User: The target is pyridoxamine 5'-phosphate oxidase from Azohydromonas.

Target sequence: MDLAALSPAEVEQFLRRERILRLAMDADGERYLLPLGYVWHDGAIYCATIRGRKTRMLQRNPRVAFQVDDSATRDAFDWTSVTGEGTVEFVSDATEIATVSPLFFSRFADMPDWAARQYEARIRAGALIWLRIGPGKMSGREGAPRQAG

Starting minibinder: GLSEEELNRRDVAEMANIFIRSLESDGVKITDEQKDEIRDLRFKYLGDDSDDQFPFPAYVDAMEGYIAEVEELLR

Backbone model:
């Protein structure tokens, strides 16, 4: 079966539509993979996080791989995957944070009240960390719908 | 310096401290003993996993259990 390749515009549209990615990182022989919520903005992936294992590993090696798919909402053999590599930057510019923060929280406006309050508390404490992933090359693939047998 | 385990414990405790301060800013009175219990409860539910995995379902479930138990403690 030939998988259909997505054009760059189709990759961007897909990333704008989705909101969960899997982030793979490695540092000093240690490997780590976890899901994160994200928003796509201005050619980059933005995630909100806290200090922890991922941020310590990213400070040692900011190069990452990532994957996004819609398999949870599609038929088992009729879904799309985008993979890519990139470099993580910790966002320190207040204007950039002010731009992406409402985009992220709008994308997750369905979060429970406790989660929203927790994000607010992290912001007040100066503990919310913004990551920007600048993608290098990205590859998108989608399966063709299978014929009913 | 601190070991990875010590850093994880520090980070878990700090997230509990942020939660405690948020409750206090809402007017909840919390004794020092209760603060220790809230920190211990976060470790109970999340272990030494210092990473935020929102909105991953298992993480959401653990956080909801944690918050429910803290609310019961503070009644």
């Amino acid at each position: 079966m030939d998988l259909a390749a997505l054009s760059p515009a189709e990759v961007e549209q897909f990333l704008r539509r989705e909101r969960i990615l899997r982030l793979a990182m490695d540092a000093d022989g240690e490997r780590y993979l976890l899901p994160l919520g994200y928003v796509w903005h201005d050619g980059a992936i933005y995630c909100a996080t806290i200090r922890g294992r991922k941020t310590r590993m990213l400070q040692r090696n900011p190069r990452v791989a990532f994957q996004v798919d819609d398999s949870a909402t599609r038929d088992a053999f009729d879904w799309t995957s985008v993979t890519g590599e990139g470099t993580v930057e910790f966002v320190s510019d207040a204007t950039e944070i002010a731009t992406v923060s409402p985009l992220f929280f709008s994308r997750f406006a369905d979060m429970p009240d406790w989660a929203a309050r927790q994000y607010e508390a992290r912001i007040r404490a100066g503990a919310l960390i913004w990551l920007r992933i600048g993608p290098g090359k990205m590859s998108g693939r989608e399966g063709a719908p299978r014929q009913a047998g | 310096g601190l070991s990875e385990e010590e850093l994880n414990r520090r980070d878990v405790a700090e997230m509990a401290n942020i939660f405690i301060r948020s409750l206090e800013s809402d007017g909840v009175k919390i004794t020092d003993e209760q603060k220790d219990e809230i920190r211990d409860l976060r470790f109970k539910y999340l272990g030494d996993d210092s990473d935020d995995q929102f909105p991953f379902p298992a993480y959401v479930d653990a956080m909801e259990g944690y918050i429910a138990e803290v609310e019961e403690l503070l009644r």

Model: All structures and binding effects here are computed rather than measured, so they may be mistaken.

User: What happens with R42→F in the binder's second helix and E64→Q in its third?

Model: This mutant is predicted to be very harmful. F42 removes a positive charge near the target's R122 but makes no lasting contact. E64 hydrogen-bonds to the target's W114 and rests against it, whereas Q64 only grazes it. Losing that hold may matter, though the changes aren't separated. The starting design remains the incumbent.

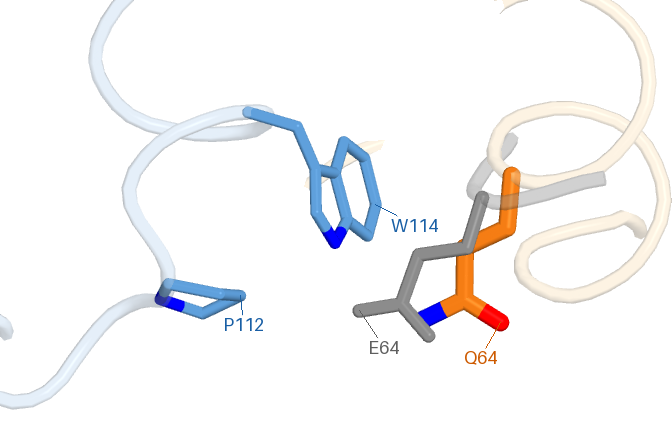
E64→Q beside the target's P112 and W114, with the old side chain gray, the new one orange and target residues blue. Dashes in these pictures mark polar contacts in a single prediction; a bond that most other predictions lack is treated as absent in the text.

User: What about E4→D and R10→H, both in the first helix?

Model: The pair is predicted to be harmful. H10 removes a charge near the target's R51 and R56, but the shorter D4 gives up E4's salt bridge to R56 and sits near the target's negative E30. That exchange is the likelier cost.

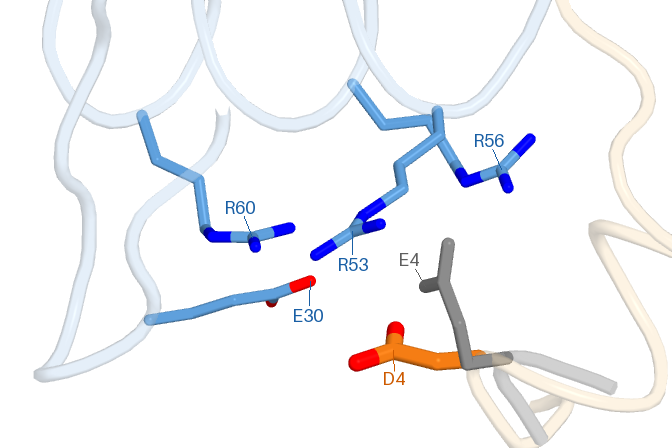
E4→D with the target's E30, R53, R56 and R60.

User: And D11→Y in the first helix, with P55→F in the binder's loop?

Model: Together they are predicted to be harmful. Y11 hydrogen-bonds to the target's R51 but cannot replace D11's salt bridges to R51 and R56. F55 keeps proline's contacts with the target's I20 and F108 and adds G37. The extra contact apparently doesn't compensate for the lost charge pairing.

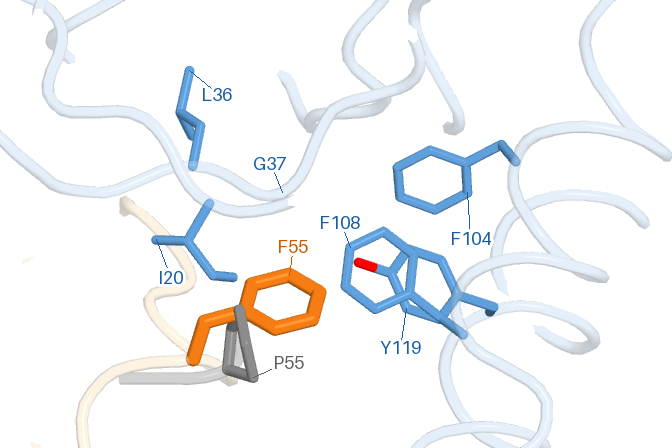
P55→F among the target's I20, L36, G37, F104, F108 and Y119.

User: How does L7→V in the first helix fare with P55→T?

Model: The prediction is that it is harmful. V7 still lies against the target's R56, and T55 against I20 and F108, so the contacts explain little. Valine suits helices less well than leucine, and threonine lacks proline's rigidity; either could contribute.

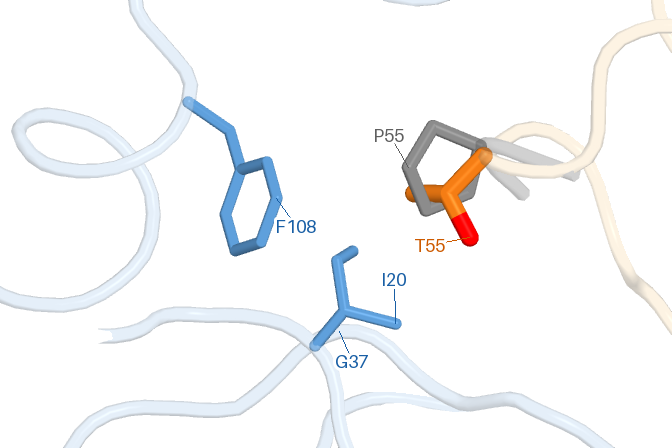
P55→T beside the target's I20, G37 and F108.

User: What if the first helix takes R10→K and E14→R?

Model: That is predicted to be harmless, with no gain either. K10 stays clear of the target's R51 and R56, while R14 leans against R51, which E14 only brushed. Relieving repulsion at one position and adding it at another may cancel out. The incumbent stays.

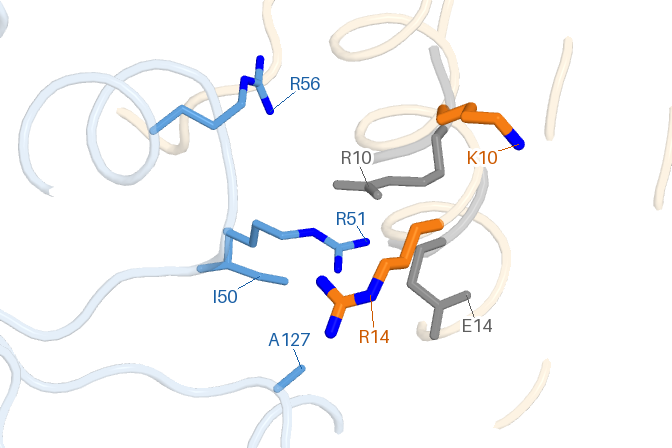
E14→R and R10→K near the target's I50, R51, R56 and A127.

User: How about M15→Q in the first helix and D52→E in the loop?

Model: This mutant is predicted to be helpful and becomes the incumbent. Q15 keeps methionine's contact with the target's I50, and its amide adds a hydrogen bond to R122. E52 preserves aspartate's contact with I50 and salt bridge to R122. The binder's E14 also pairs with the target's R51. The added polar bonds plausibly explain the gain, but neither change can claim it alone.

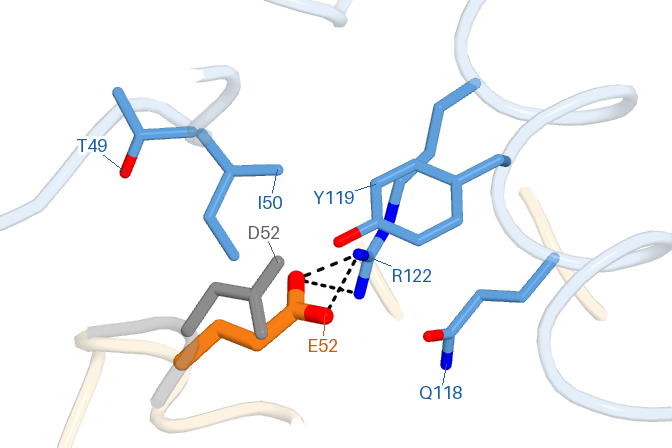
D52→E among the target's T49, I50, Q118, Y119 and R122.

User: With those carried forward, what do L7→M and R10→I do?

Model: They are predicted to be harmless, though not enough to displace the incumbent. M7 covers the target's R56 as leucine did, and uncharged I10 merely skims R51. The binder's E14 loses its salt bridge to R51 while its D26 gains one to the target's R117, perhaps an even trade.

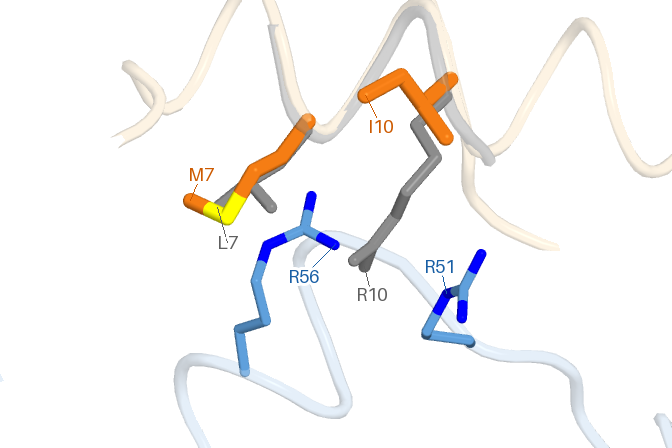
R10→I and L7→M beside the target's R51 and R56.

User: And D11→E with Q15→W?

Model: The combination is predicted to be severely harmful. E11 keeps the salt bridge to the target's R56 but loses the one to R51. Bulky W15 drops the hydrogen bond to R122 and hardly engages I50. The binder's N8 also loses its bond to R56. Side-chain shape seems to matter here as well as charge.

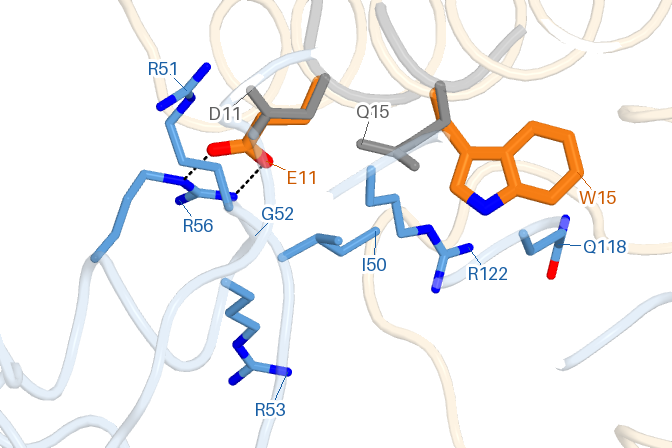
D11→E and Q15→W with the target's I50, R51, G52, R53, R56, Q118 and R122.

User: What about D11→M and Q15→I at the same positions?

Model: These are also predicted to be very harmful. M11 still touches the target's R51 and I15 still touches I50, but the salt bridges from position 11 and the hydrogen bond to R122 disappear. Nonpolar contact appears a poor substitute beside these arginines.

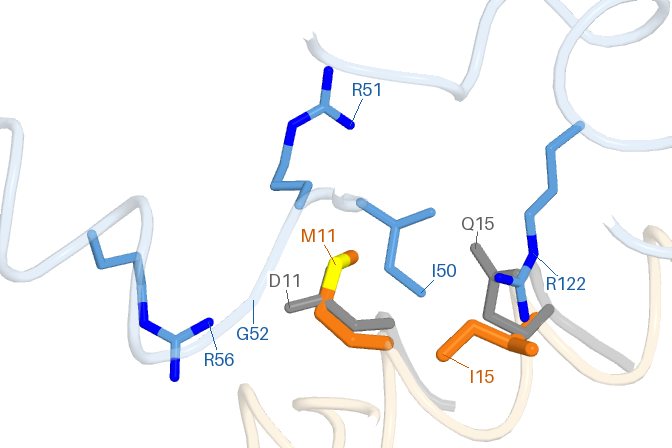
D11→M and Q15→I near the target's I50, R51, G52, R56 and R122.

User: What comes of D49→E in the loop and Y59→N in the third helix?

Model: A harmful effect is predicted. Position 49 only grazes the target's Y32 either way. Y59 lightly touches the target's W114, Q118 and R122, and the smaller N59 loses touch with them. The binder's Q15 also loses its bond to R122, so the tyrosine may support neighboring contacts.

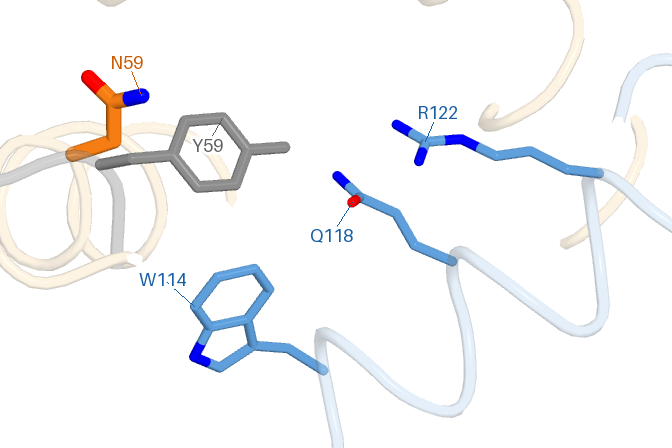
Y59→N near the target's W114, Q118 and R122.

User: Suppose E52→D is combined with M63→A in the third helix?

Model: That mutant is predicted to be harmful. D52 keeps the salt bridge to the target's R122 but leaves I50. A63 still meets the target's W114, with less side chain to cover the ring. The binder's N8 and Q15 lose their hydrogen bonds too, so the cause is hard to place.

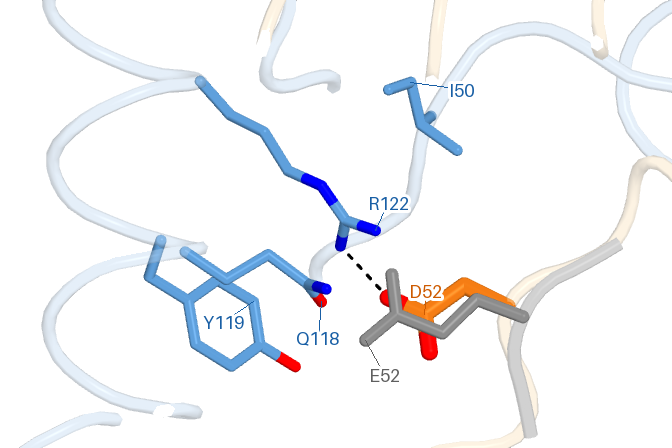
E52→D with the target's I50, Q118, Y119 and R122.

User: How do the charge reversals E14→R and E64→K turn out?

Model: They are predicted to be harmful. R14 turns a salt bridge with the target's R51 into likely repulsion, and the binder's D11 loses its bridge to R51 as well. K64 cannot accept a hydrogen bond from the target's W114 and scarcely meets it. E14→R appeared in a neutral mutant earlier, but E14 had no salt bridge to lose then.

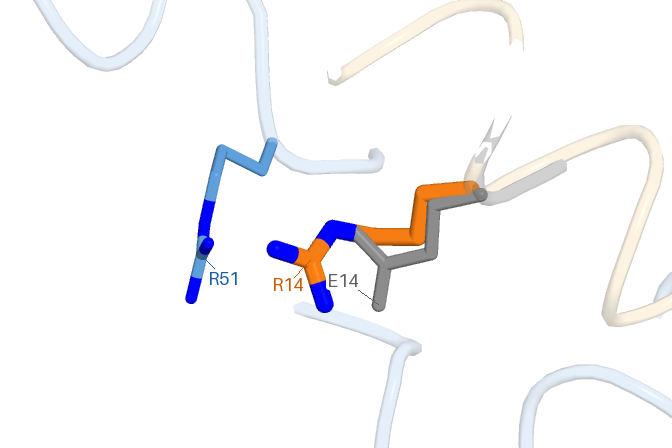
E14→R beside the target's R51.

User: What about Q15→M and I18→V in the first helix?

Model: This pair is predicted to be harmful. M15 retains contact with the target's I50 but forfeits the hydrogen bond to R122. V18 touches the target's A121, R122 and A125, as isoleucine did. The result fits a preference for glutamine at 15, although the smaller valine could contribute.

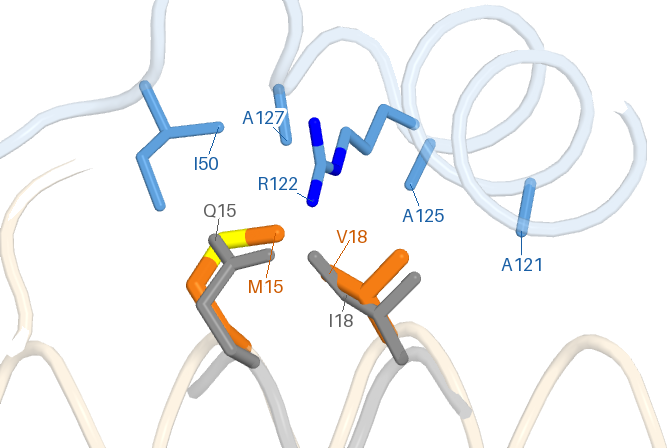
I18→V and Q15→M among the target's I50, A121, R122, A125 and A127.

User: And L7→Q with P55→W?

Model: The predicted effect is harmful. Q7 still rests on the target's R56, and W55 reaches I20 and F108 without finding new partners. Elsewhere, the binder's E14 loses its salt bridge and its E4 nears the target's E30. The changed residues' own contacts offer no clear explanation.

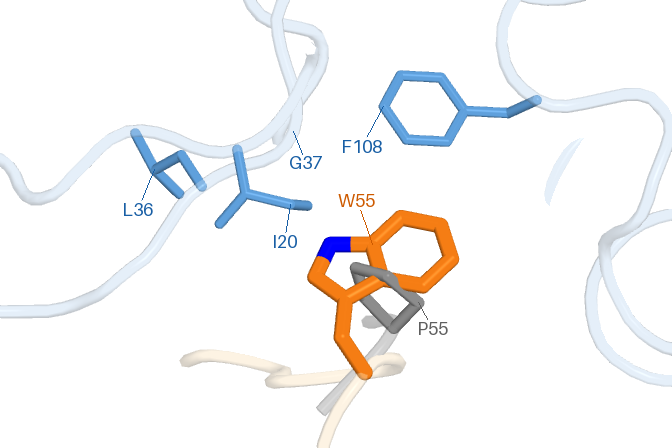
P55→W with the target's I20, L36, G37 and F108.

User: What does I18→V do alongside F54→K in the loop?

Model: This mutant is predicted to be strongly harmful. V18 again keeps isoleucine's partners. The binder's F54 nestles among the target's M111, P112, A115 and Y119, and lysine holds none of them. Replacing an aromatic ring with a charge at this largely nonpolar patch is probably the main cost.

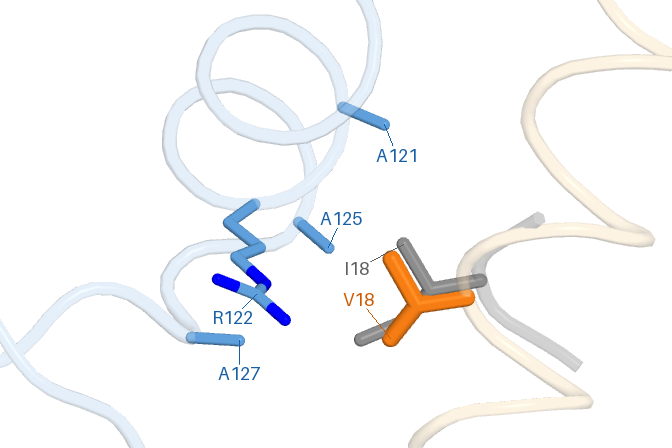
I18→V beside the target's A121, R122, A125 and A127.

User: How about L7→E and D11→F?

Model: They are predicted to be harmful. Despite its negative charge, E7 only brushes the target's R56, which leucine lay against. F11 touches the target's R51 and G52 but cannot form salt bridges. Again, aspartate seems the better match for this positive patch.

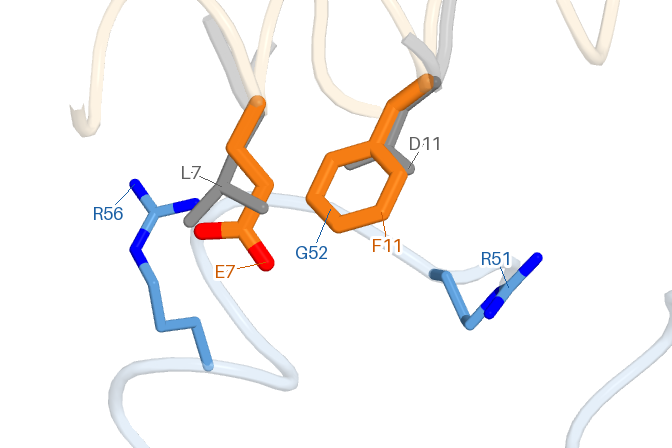
D11→F and L7→E near the target's R51, G52 and R56.

User: What happens with R10→E and, in the loop, F56→N?

Model: The mutant is predicted to be helpful and takes over as incumbent. E10 makes no lasting contact, but removes a positive charge near the target's R51 and R56. N56 touches the target's P35 as phenylalanine did. In the binder's loop, D51 gains a backbone hydrogen bond to the target's K54, and Q53 engages the target's L36 and A48 backbone, while E14 and E52 lose their salt bridges. Better charge matching or a resettled loop could be responsible; earlier mutants that removed R10 brought no gain.

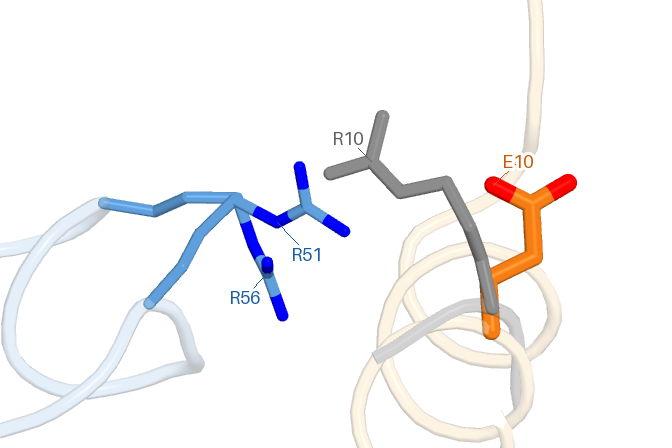
R10→E near the target's R51 and R56.

User: From that incumbent, what about S25→D in the first helix and E52→S?

Model: These are predicted to be harmless, without improving on the incumbent. D25 forms a salt bridge with the target's R124, which serine only skimmed. E52 now just grazes the target's L34 and P35, so S52 gives up little. The binder's Q15 and Q53 lose hydrogen bonds, possibly offsetting the new bridge.

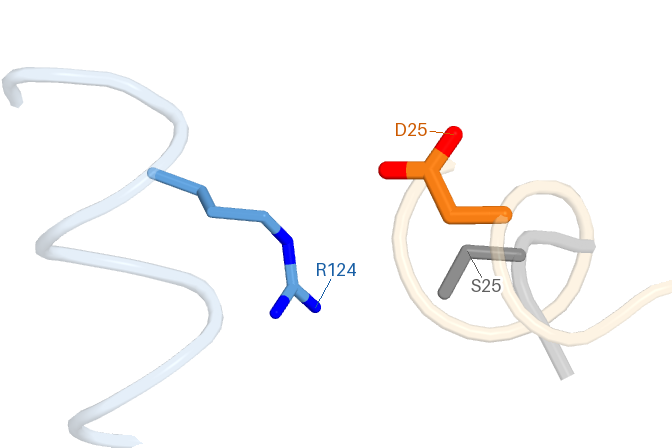
S25→D beside the target's R124.

User: And P55→I with M63→Y?

Model: The pair is predicted to be harmful. I55 keeps the target's I20, leaves G37, and reaches P35, L36 and F108. Y63 stays on the target's W114 and adds a hydrogen bond to Q118, while the binder's Q15 loses its bond to R122. The contacts don't readily explain the decline; proline may help shape the loop.

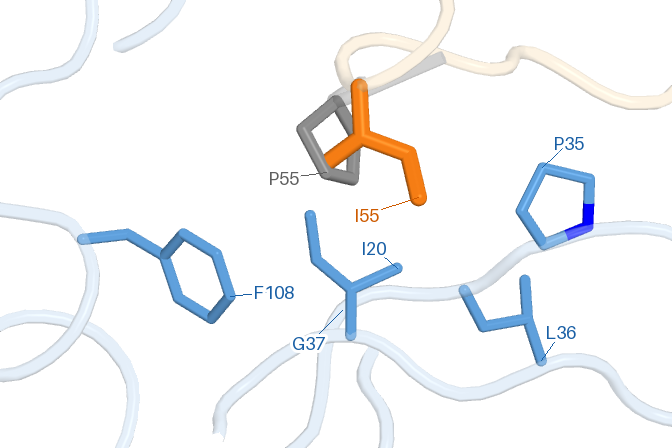
P55→I among the target's I20, P35, L36, G37 and F108.

User: Which design is best overall?

Model: The incumbent carrying R10→E, M15→Q, D52→E and F56→N. It is predicted to bind far better than the start, with a confidently modelled interface.

Final sequence: GLSEEELNREDVAEQANIFIRSLESDGVKITDEQKDEIRDLRFKYLGDDSDEQFPNPAYVDAMEGYIAEVEELLR

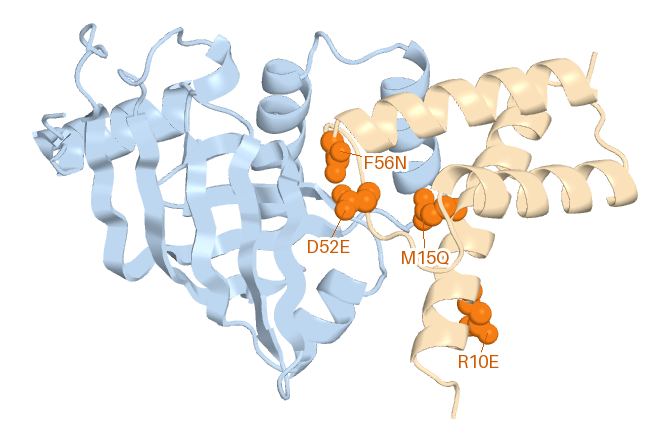
The final complex, with the target pale blue, the binder pale orange and side chains that differ from the start as orange spheres.

User: What does this target want from a binder?

Model: The predictions favor acidic and polar groups facing its arginines. In the binder's first helix, D11 pairs with the target's R51 and R56, while E4, L7 and N8 also engage R56. Q15 combines contact with the target's I50 and a hydrogen bond to R122, and I18 supplies a nonpolar surface against A121 and A125.

In the binder's loop, the favored arrangement has D51 bonding to the target's Y32 and K54, Q53 bonding to A48, T49 and K54, and aromatic F54 filling the patch from F108 to Y119. Proline is preferred at 55. In the third helix, Y59, V60, M63 and I67 surround the target's W114, with E64 accepting its hydrogen bond.

Binder positions 10 and 25 look more tolerant, as does 52 in the final design. Since changes came in pairs, individual preferences are inferences, but the predictions argue against replacing D11, Q15, P55 or E64, putting a charge at 54, or trading polar bonds for bulk.